Tuning a nanobody against a Pseudanabaena nucleic acid-binding protein

The target is a nucleic acid-binding protein from Pseudanabaena, or possibly one domain of it: MSLWILDTNHIRYLQNSHPNILKRLVVANPKDVAITDITAEEQIRGWLKFMDVKSERCVWAYKGFRDTLAYLGTINILNFDENAYQIYLDLKKQLTNRVGTKDLQIAAIALSVGGIVVTSNYKDFGQVPNLPIEDWTL

The starting nanobody, numbered sequentially along its chain: QVQLVEYGGGSVQAGGYLRLSCVASGSTDNVIVNGWYRQAPGKERELVASIFRKGDTSYADSVKGRFTISRDNAKNTVYLQMNSLKPEDTAVYYCAAIPVKFIFLLYWGQGTQVTVSS

This is the structural model for those sequences.
Amino acid sequence: MSLWILDTNHIRYLQNSHPNILKRLVVANPKDVAITDITAEEQIRGWLKFMDVKSERCVWAYKGFRDTLAYLGTINILNFDENAYQIYLDLKKQLTNRVGTKDLQIAAIALSVGGIVVTSNYKDFGQVPNLPIEDWTL
Amino acid sequence: QVQLVEYGGGSVQAGGYLRLSCVASGSTDNVIVNGWYRQAPGKERELVASIFRKGDTSYADSVKGRFTISRDNAKNTVYLQMNSLKPEDTAVYYCAAIPVKFIFLLYWGQGTQVTVSS
């Protein structure tokens, strides 16, 4: 019925077994919970900077990267597609520089599919007109 | 990899009781949540009860006060005690395990049929 789109911070909290987010997740149907391409990109980018064959930590870094790919393969990931892009352009016009580019992209995806953004960043997402928001940390 | 096998399903008259068991094998030390779900014909699978590693439990409103989830860590077994059964409880019951590392990857059992006659 509802589509919940977790922002990057909520995914990080969930990976650390945040109890309130975990409780909300087990009630939801997995097909109704998603992240965006924006969050997937941030997860992958976080590992690329450590993947250096000259480091004693390189095996750890490659393992972290592979684990992240496997994790992302278990989640519904929404695309920043042409419809989301057009909404993003409209939001950028309305909000100028008040909301960061990645947060506007997430909001645009959510609006394009009629989804609910799950975030604790009300300061930024609350500025987006007509965007449903929930905070699963509460 | 976690493998789950359900036991204890069957047929019972309304007002009766059943106890389901879910025996886990494999990498069970990494499970953070165990749950029981059910699916009636033509309906989506729904959560019935959950138990977290720390012991917290949660129940669907439709079974609250009638069903009890519990876990025996020494036997790697999760139970669902179902009391005051109603025809509406008729479904295939599935146990599930959520690993701490891949929280969206649920492991499922094969399911066990519960049928409640009026």

All structures and binding effects here are computed predictions, not laboratory measurements.

Trial 1 changes isoleucine 32 to glutamine in the nanobody's CDR1, and predicted affinity stays about level. Neither version can be placed reliably on the target, so there are no contacts to compare. The starting design remains the incumbent, the best so far.

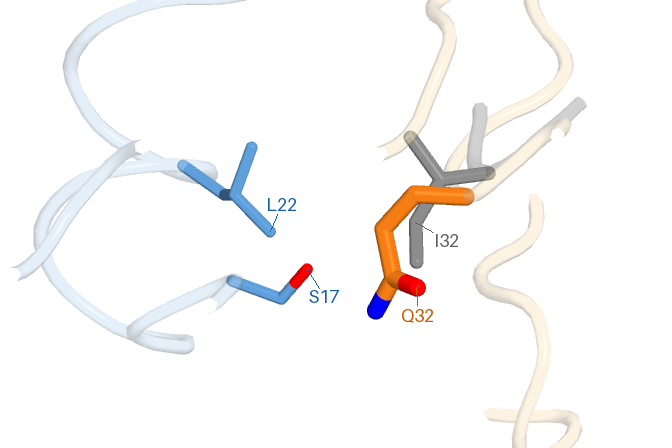
Isoleucine 32 to glutamine with target Ser17 and Leu22, showing the old side chain in gray, the new in orange and the target's residues in blue. In every panel, a dashed line is a polar contact in that particular model; the text goes by what most predictions agree on, which may be fewer bonds.

Trial 2 makes two CDR3 substitutions, phenylalanine 102 to proline and isoleucine 103 to glycine, for a predicted loss. Both remove hydrophobic bulk, but the binding position is still too uncertain to say whether that matters. The pair is dropped.

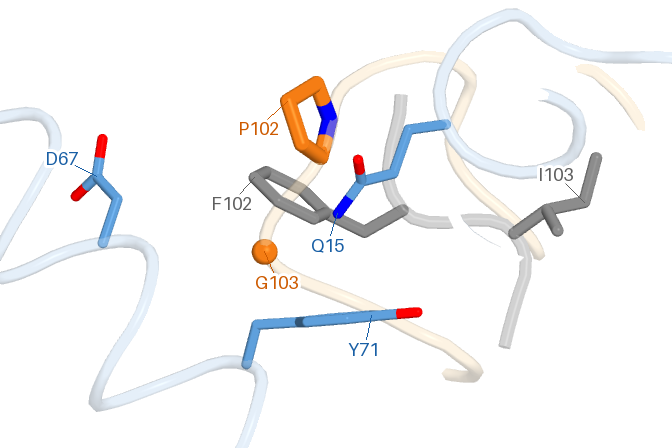
Proline 102 and glycine 103 with target Gln15, Asp67 and Tyr71, the old binder laid onto the new pose.

Trial 3 changes phenylalanine 102 to glycine and phenylalanine 104 to tryptophan. Predicted affinity decreases. Taking away one CDR3 ring and enlarging another produces no dependable docking, and the incumbent stays.

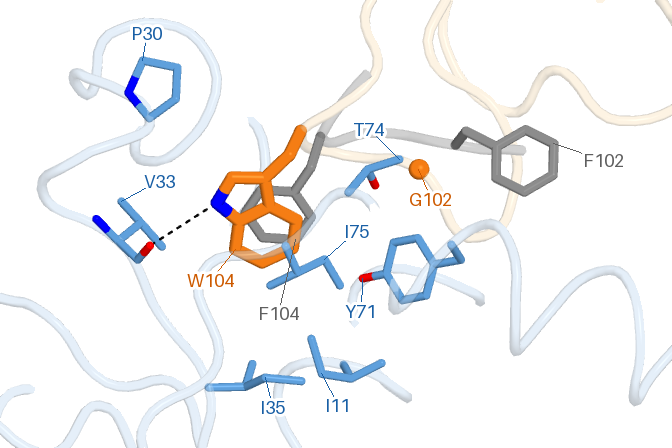
Glycine 102 and tryptophan 104 with target residues including Ile11, Tyr71 and Ile75.

Trial 4 touches all three loops, with valine 33 to asparagine in CDR1, aspartate 56 to threonine in CDR2 and leucine 106 to isoleucine in CDR3. The result is a predicted loss, with no trustworthy interface to explain it, and none is kept.

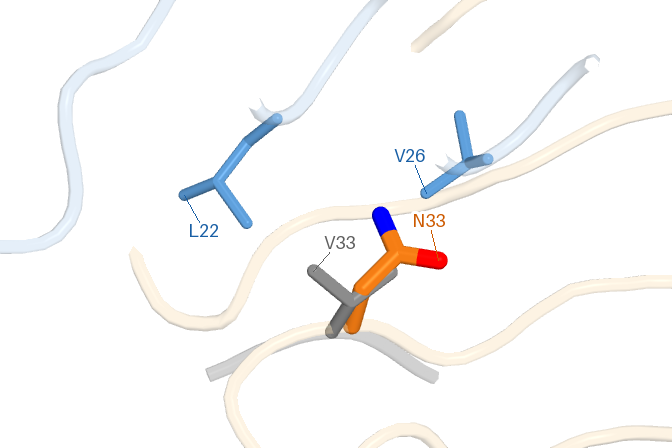
Valine 33 to asparagine with target Leu22 and Val26.

Trial 5 takes phenylalanine 102 to leucine and phenylalanine 104 to valine, and predicted affinity decreases. These smaller aliphatic side chains leave the nanobody's placement unresolved, so both are discarded.

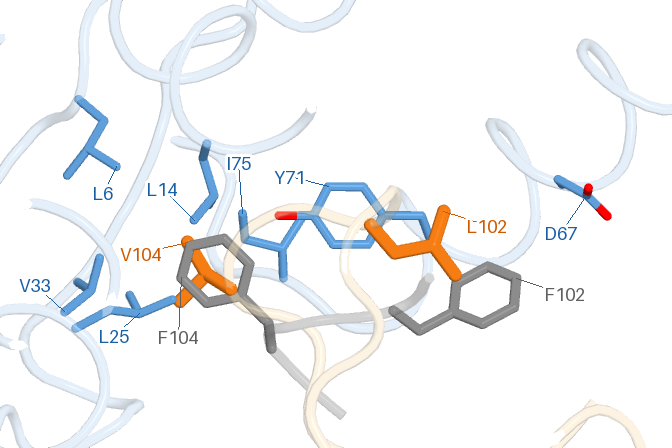
Leucine 102 and valine 104 with target residues including Leu14, Leu25 and Tyr71.

Trial 6 combines isoleucine 103 to glycine with leucine 106 to phenylalanine, for a predicted gain. A credible pose now appears. Gly103 grazes the target's Leu14, Leu25 and Tyr71, while Phe106 lightly meets its Leu25, Val26 and Pro30. Glycine may let CDR3 settle against this largely hydrophobic surface, and the ring may cover more of it, though this trial cannot separate the two. The variant becomes the incumbent.

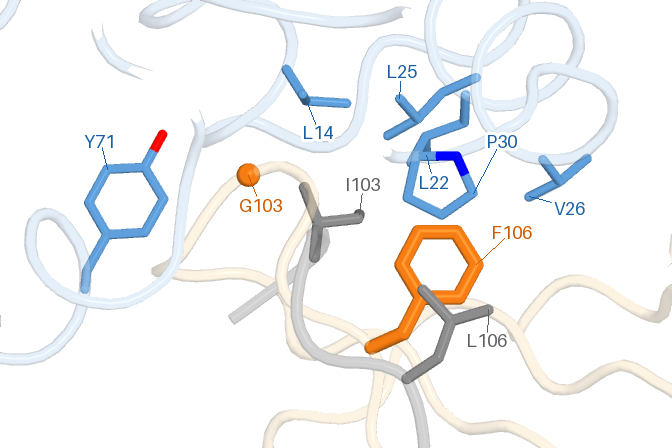
Glycine 103 and phenylalanine 106 with target residues including Leu14, Leu25, Val26 and Pro30.

Trial 7 changes phenylalanine 102 to proline on its own, and predicted affinity increases. Phe102 rested against the target's Tyr71. Pro102 keeps that contact, adds Asp67 and Thr68, and makes a backbone hydrogen bond to Gln15. The nanobody's Val100 also settles onto target Leu14 and Gln15, suggesting that proline shapes the loop into a closer fit. This new incumbent differs from the trial 2 variant only by Phe106, so the loop appears to depend on that ring.

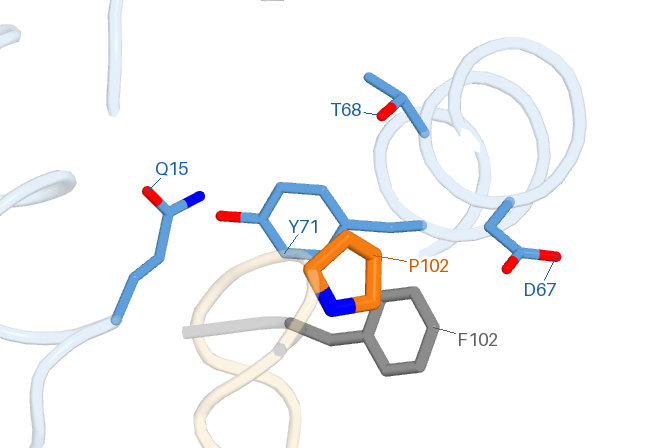
Phenylalanine 102 to proline with target Gln15, Asp67, Thr68 and Tyr71.

Trial 8, phenylalanine 104 to tyrosine, brings a large predicted loss. Phe104 sat among the target's Ile11, Leu14, Leu25 and Val33, with its backbone hydrogen-bonded to Tyr71. With tyrosine, the complex no longer has a reliable pose. The added hydroxyl may be hard to accommodate in this hydrophobic pocket, at least in the present background. Phe104 stays.

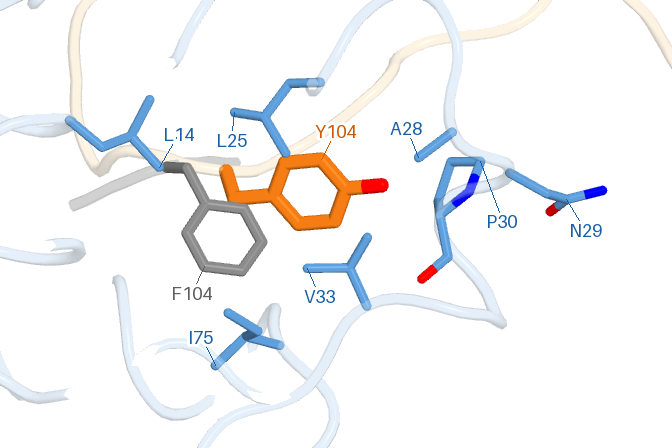
Phenylalanine 104 to tyrosine with target residues including Leu14, Leu25, Val33 and Ile75.

Trial 9 pairs proline 102 to valine with phenylalanine 104 to methionine. Predicted affinity decreases. Met104 still occupies the pocket and reaches target Ile75, but loses Ile11 and the hydrogen bond to Tyr71. Val102 only brushes target Tyr71, giving up Gln15, Asp67 and Thr68, and the nanobody's Val100 loses its packing too. The loop seems less well seated, and the incumbent holds.

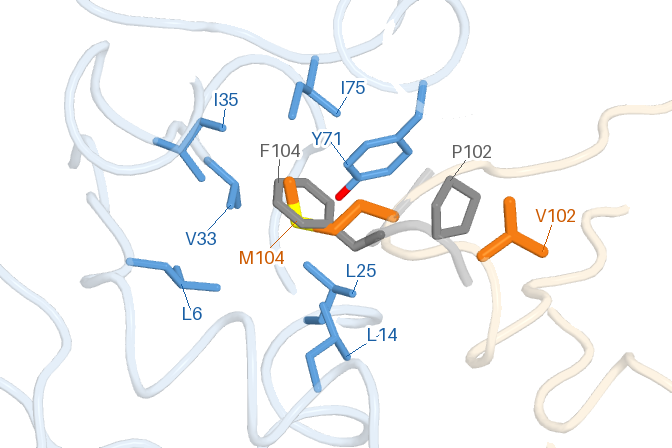
Valine 102 and methionine 104 with target residues including Leu14, Leu25, Tyr71 and Ile75.

Trial 10 changes phenylalanine 52 to tyrosine in CDR2, along with phenylalanine 104 to tyrosine and leucine 105 to arginine in CDR3. Together they give a predicted gain. Tyr104 packs against the target's Ile11, Leu14 and Leu25, trading Val33 and the Tyr71 hydrogen bond for Ile75. Arg105 lies against target Thr74 as leucine did, and Tyr52 touches target Leu22 and Lys23 more lightly than phenylalanine. Tyr104 fared badly alone, so one or both companions evidently compensate, although the contacts do not show how. All three are carried forward.

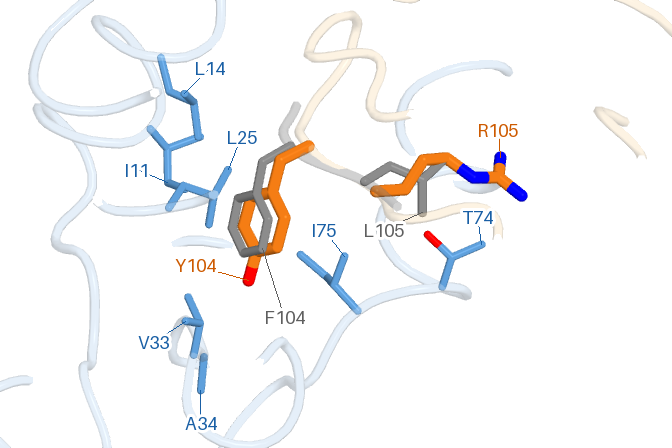
Tyrosine 104 and arginine 105 with target residues including Ile11, Leu25, Thr74 and Ile75.

Trial 11 tests isoleucine 32 to glutamine with lysine 101 to leucine, and the outcome is a predicted loss. Where Ile32 skimmed the target's Ser17 and Leu22, Gln32 packs against Ser17 and hydrogen-bonds to it. Leu101 leans on target Gln15 as lysine did, and the nanobody's Tyr52 and Tyr104 gain packing. However, its Glu44 loses a salt bridge to target Lys31, Leu47 leaves target Val27, and Pro102 loses its hydrogen bond to Gln15. Those costs may outweigh the new contacts. The incumbent is unchanged.

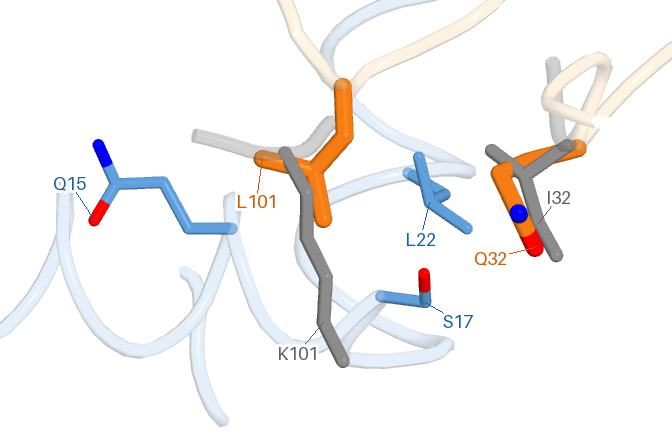
Glutamine 32 and leucine 101 with target Gln15, Ser17 and Leu22.

Trial 12 changes proline 102 to threonine, glycine 103 to serine and phenylalanine 106 to leucine. Predicted affinity decreases sharply. Pro102 had engaged the target's Gln15, Asp67 and Tyr71, and Phe106 its Leu25 and Pro30, but the variant cannot be docked with confidence. Undoing both the proline-glycine pair and the ring probably costs loop shape as well as hydrophobic cover. All three are rejected.

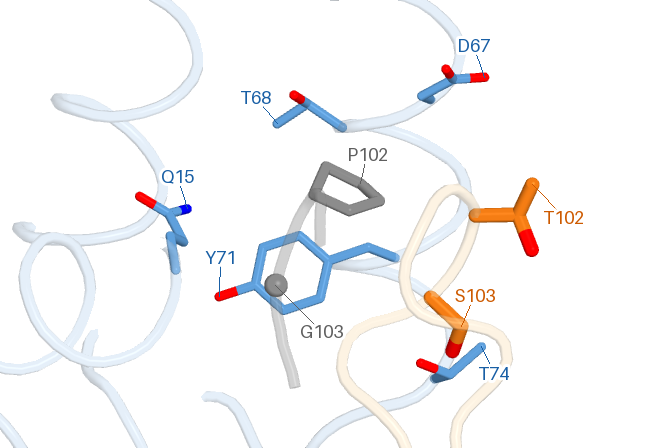
Threonine 102 and serine 103 with target residues including Gln15, Asp67 and Tyr71, the variant laid onto the earlier design's pose.

Trial 13 joins valine 31 to isoleucine in CDR1 with proline 102 to valine, for a large predicted loss. The contacts do not account for it. Position 31 has no lasting contact in either form, Val102 preserves proline's interactions with target Gln15, Asp67 and Tyr71, and Tyr104 even adds target Val33. Proline's backbone restraint may matter, but valine has not been tried alone. The incumbent stands.

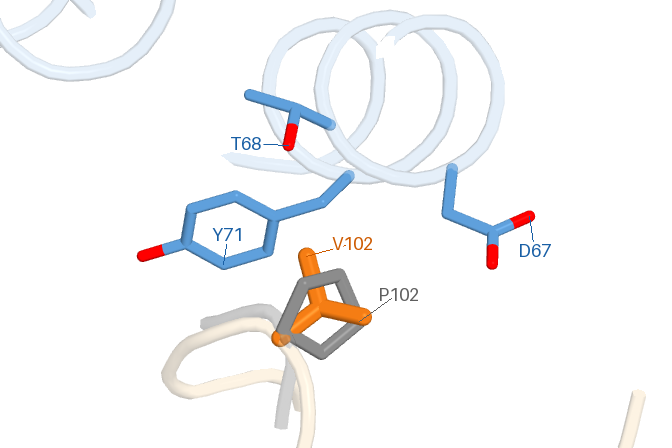
Proline 102 to valine with target Asp67, Thr68 and Tyr71.

Trial 14 changes serine 58 to aspartate in CDR2 and proline 99 to lysine in CDR3. Predicted affinity increases substantially. Ser58 had no steady partner, whereas Asp58 just reaches the target's Lys23, and position 99 makes no persistent contact before or after. Attraction between opposite charges could help, as could a freer CDR3 backbone, but so slight a contact change leaves the size of the effect unexplained. Both substitutions enter the incumbent.

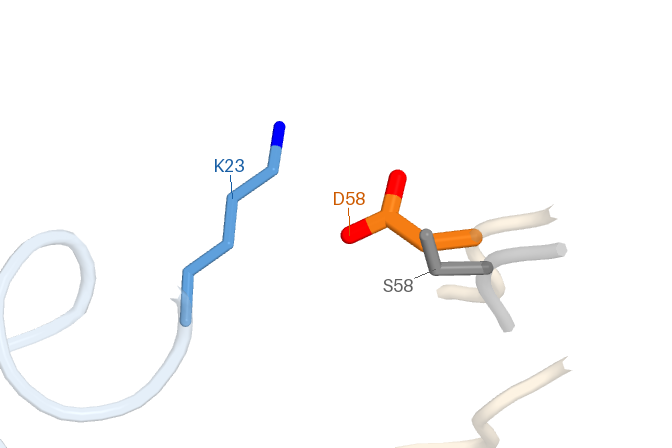
Serine 58 to aspartate with target Lys23.

Trial 15 makes isoleucine 98 to leucine and lysine 101 to leucine in CDR3, giving a predicted gain. Ile98 only grazed the target's Val26, while Leu98 packs against Leu25, perhaps because its different branching suits that surface. Leu101 retains the contact with target Gln15. The nanobody's Ile32, Val100 and Pro102 gain packing on target Ser17, Gln15 and Thr68 respectively, though its Val33 leaves target Leu22 and Pro102 loses its hydrogen bond. Both substitutions are kept.

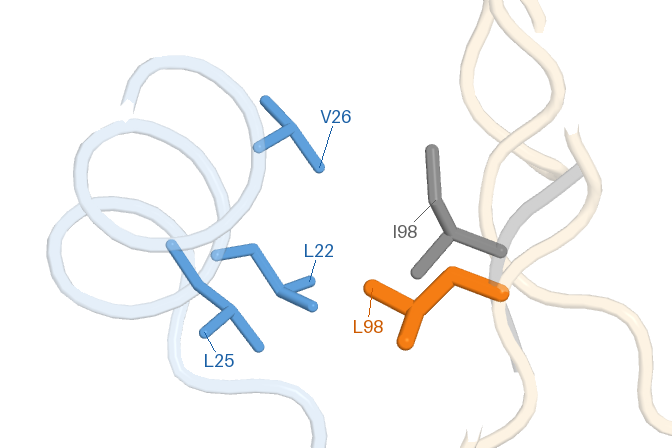
Isoleucine 98 to leucine with target Leu22, Leu25 and Val26.

The trial 15 design is the best overall, with a confidently modelled interface and a large predicted gain over the start: QVQLVEYGGGSVQAGGYLRLSCVASGSTDNVIVNGWYRQAPGKERELVASIYRKGDTDYADSVKGRFTISRDNAKNTVYLQMNSLKPEDTAVYYCAALKVLPGYRFYWGQGTQVTVSS

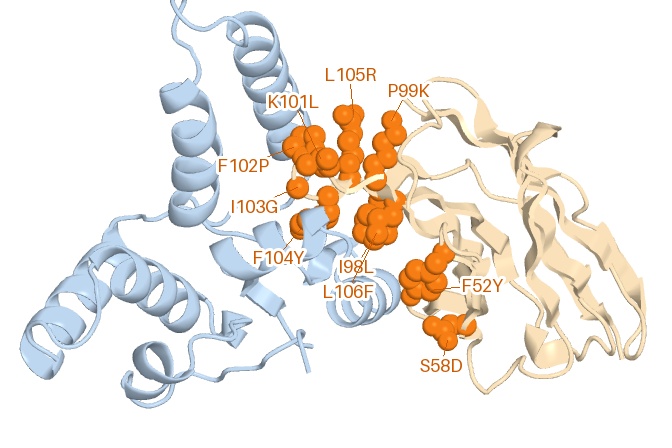
The final complex, with the target in pale blue, the binder in pale orange and side chains that differ from the start as orange spheres.

For this target, the predictions favor a CDR3 that covers a hydrophobic, largely helical surface. The nanobody needs an aromatic ring at 104, among target Ile11, Leu14, Leu25 and Ile75, and phenylalanine at 106, over Leu25, Val26 and Pro30. Proline at 102 fits against target Asp67, Thr68 and Tyr71, followed by a glycine whose backbone hydrogen-bonds to Gln15 in the final model. Aliphatic side chains at 98, 100 and 101 extend the packing across target Leu25, Leu14 and Gln15.

Around that core, the nanobody's Ile32, Val33 and Tyr52 cover target Ser17, Leu22 and Val26. The framework contributes too: Leu47 and Trp108 pack against target Val26, Val27 and Pro30, Tyr37 hydrogen-bonds to the backbone of Val26, and Glu44 to Asn29. The predictions also favor Asp58 and Lys99, tested only as a pair.

They argue against variants that replace Pro102 or shrink the rings at 104 and 106, although those substitutions always came with others. They also warn against moving a substitution out of its context: Tyr104 is a large predicted loss alone, yet part of a predicted gain beside Tyr52 and Arg105.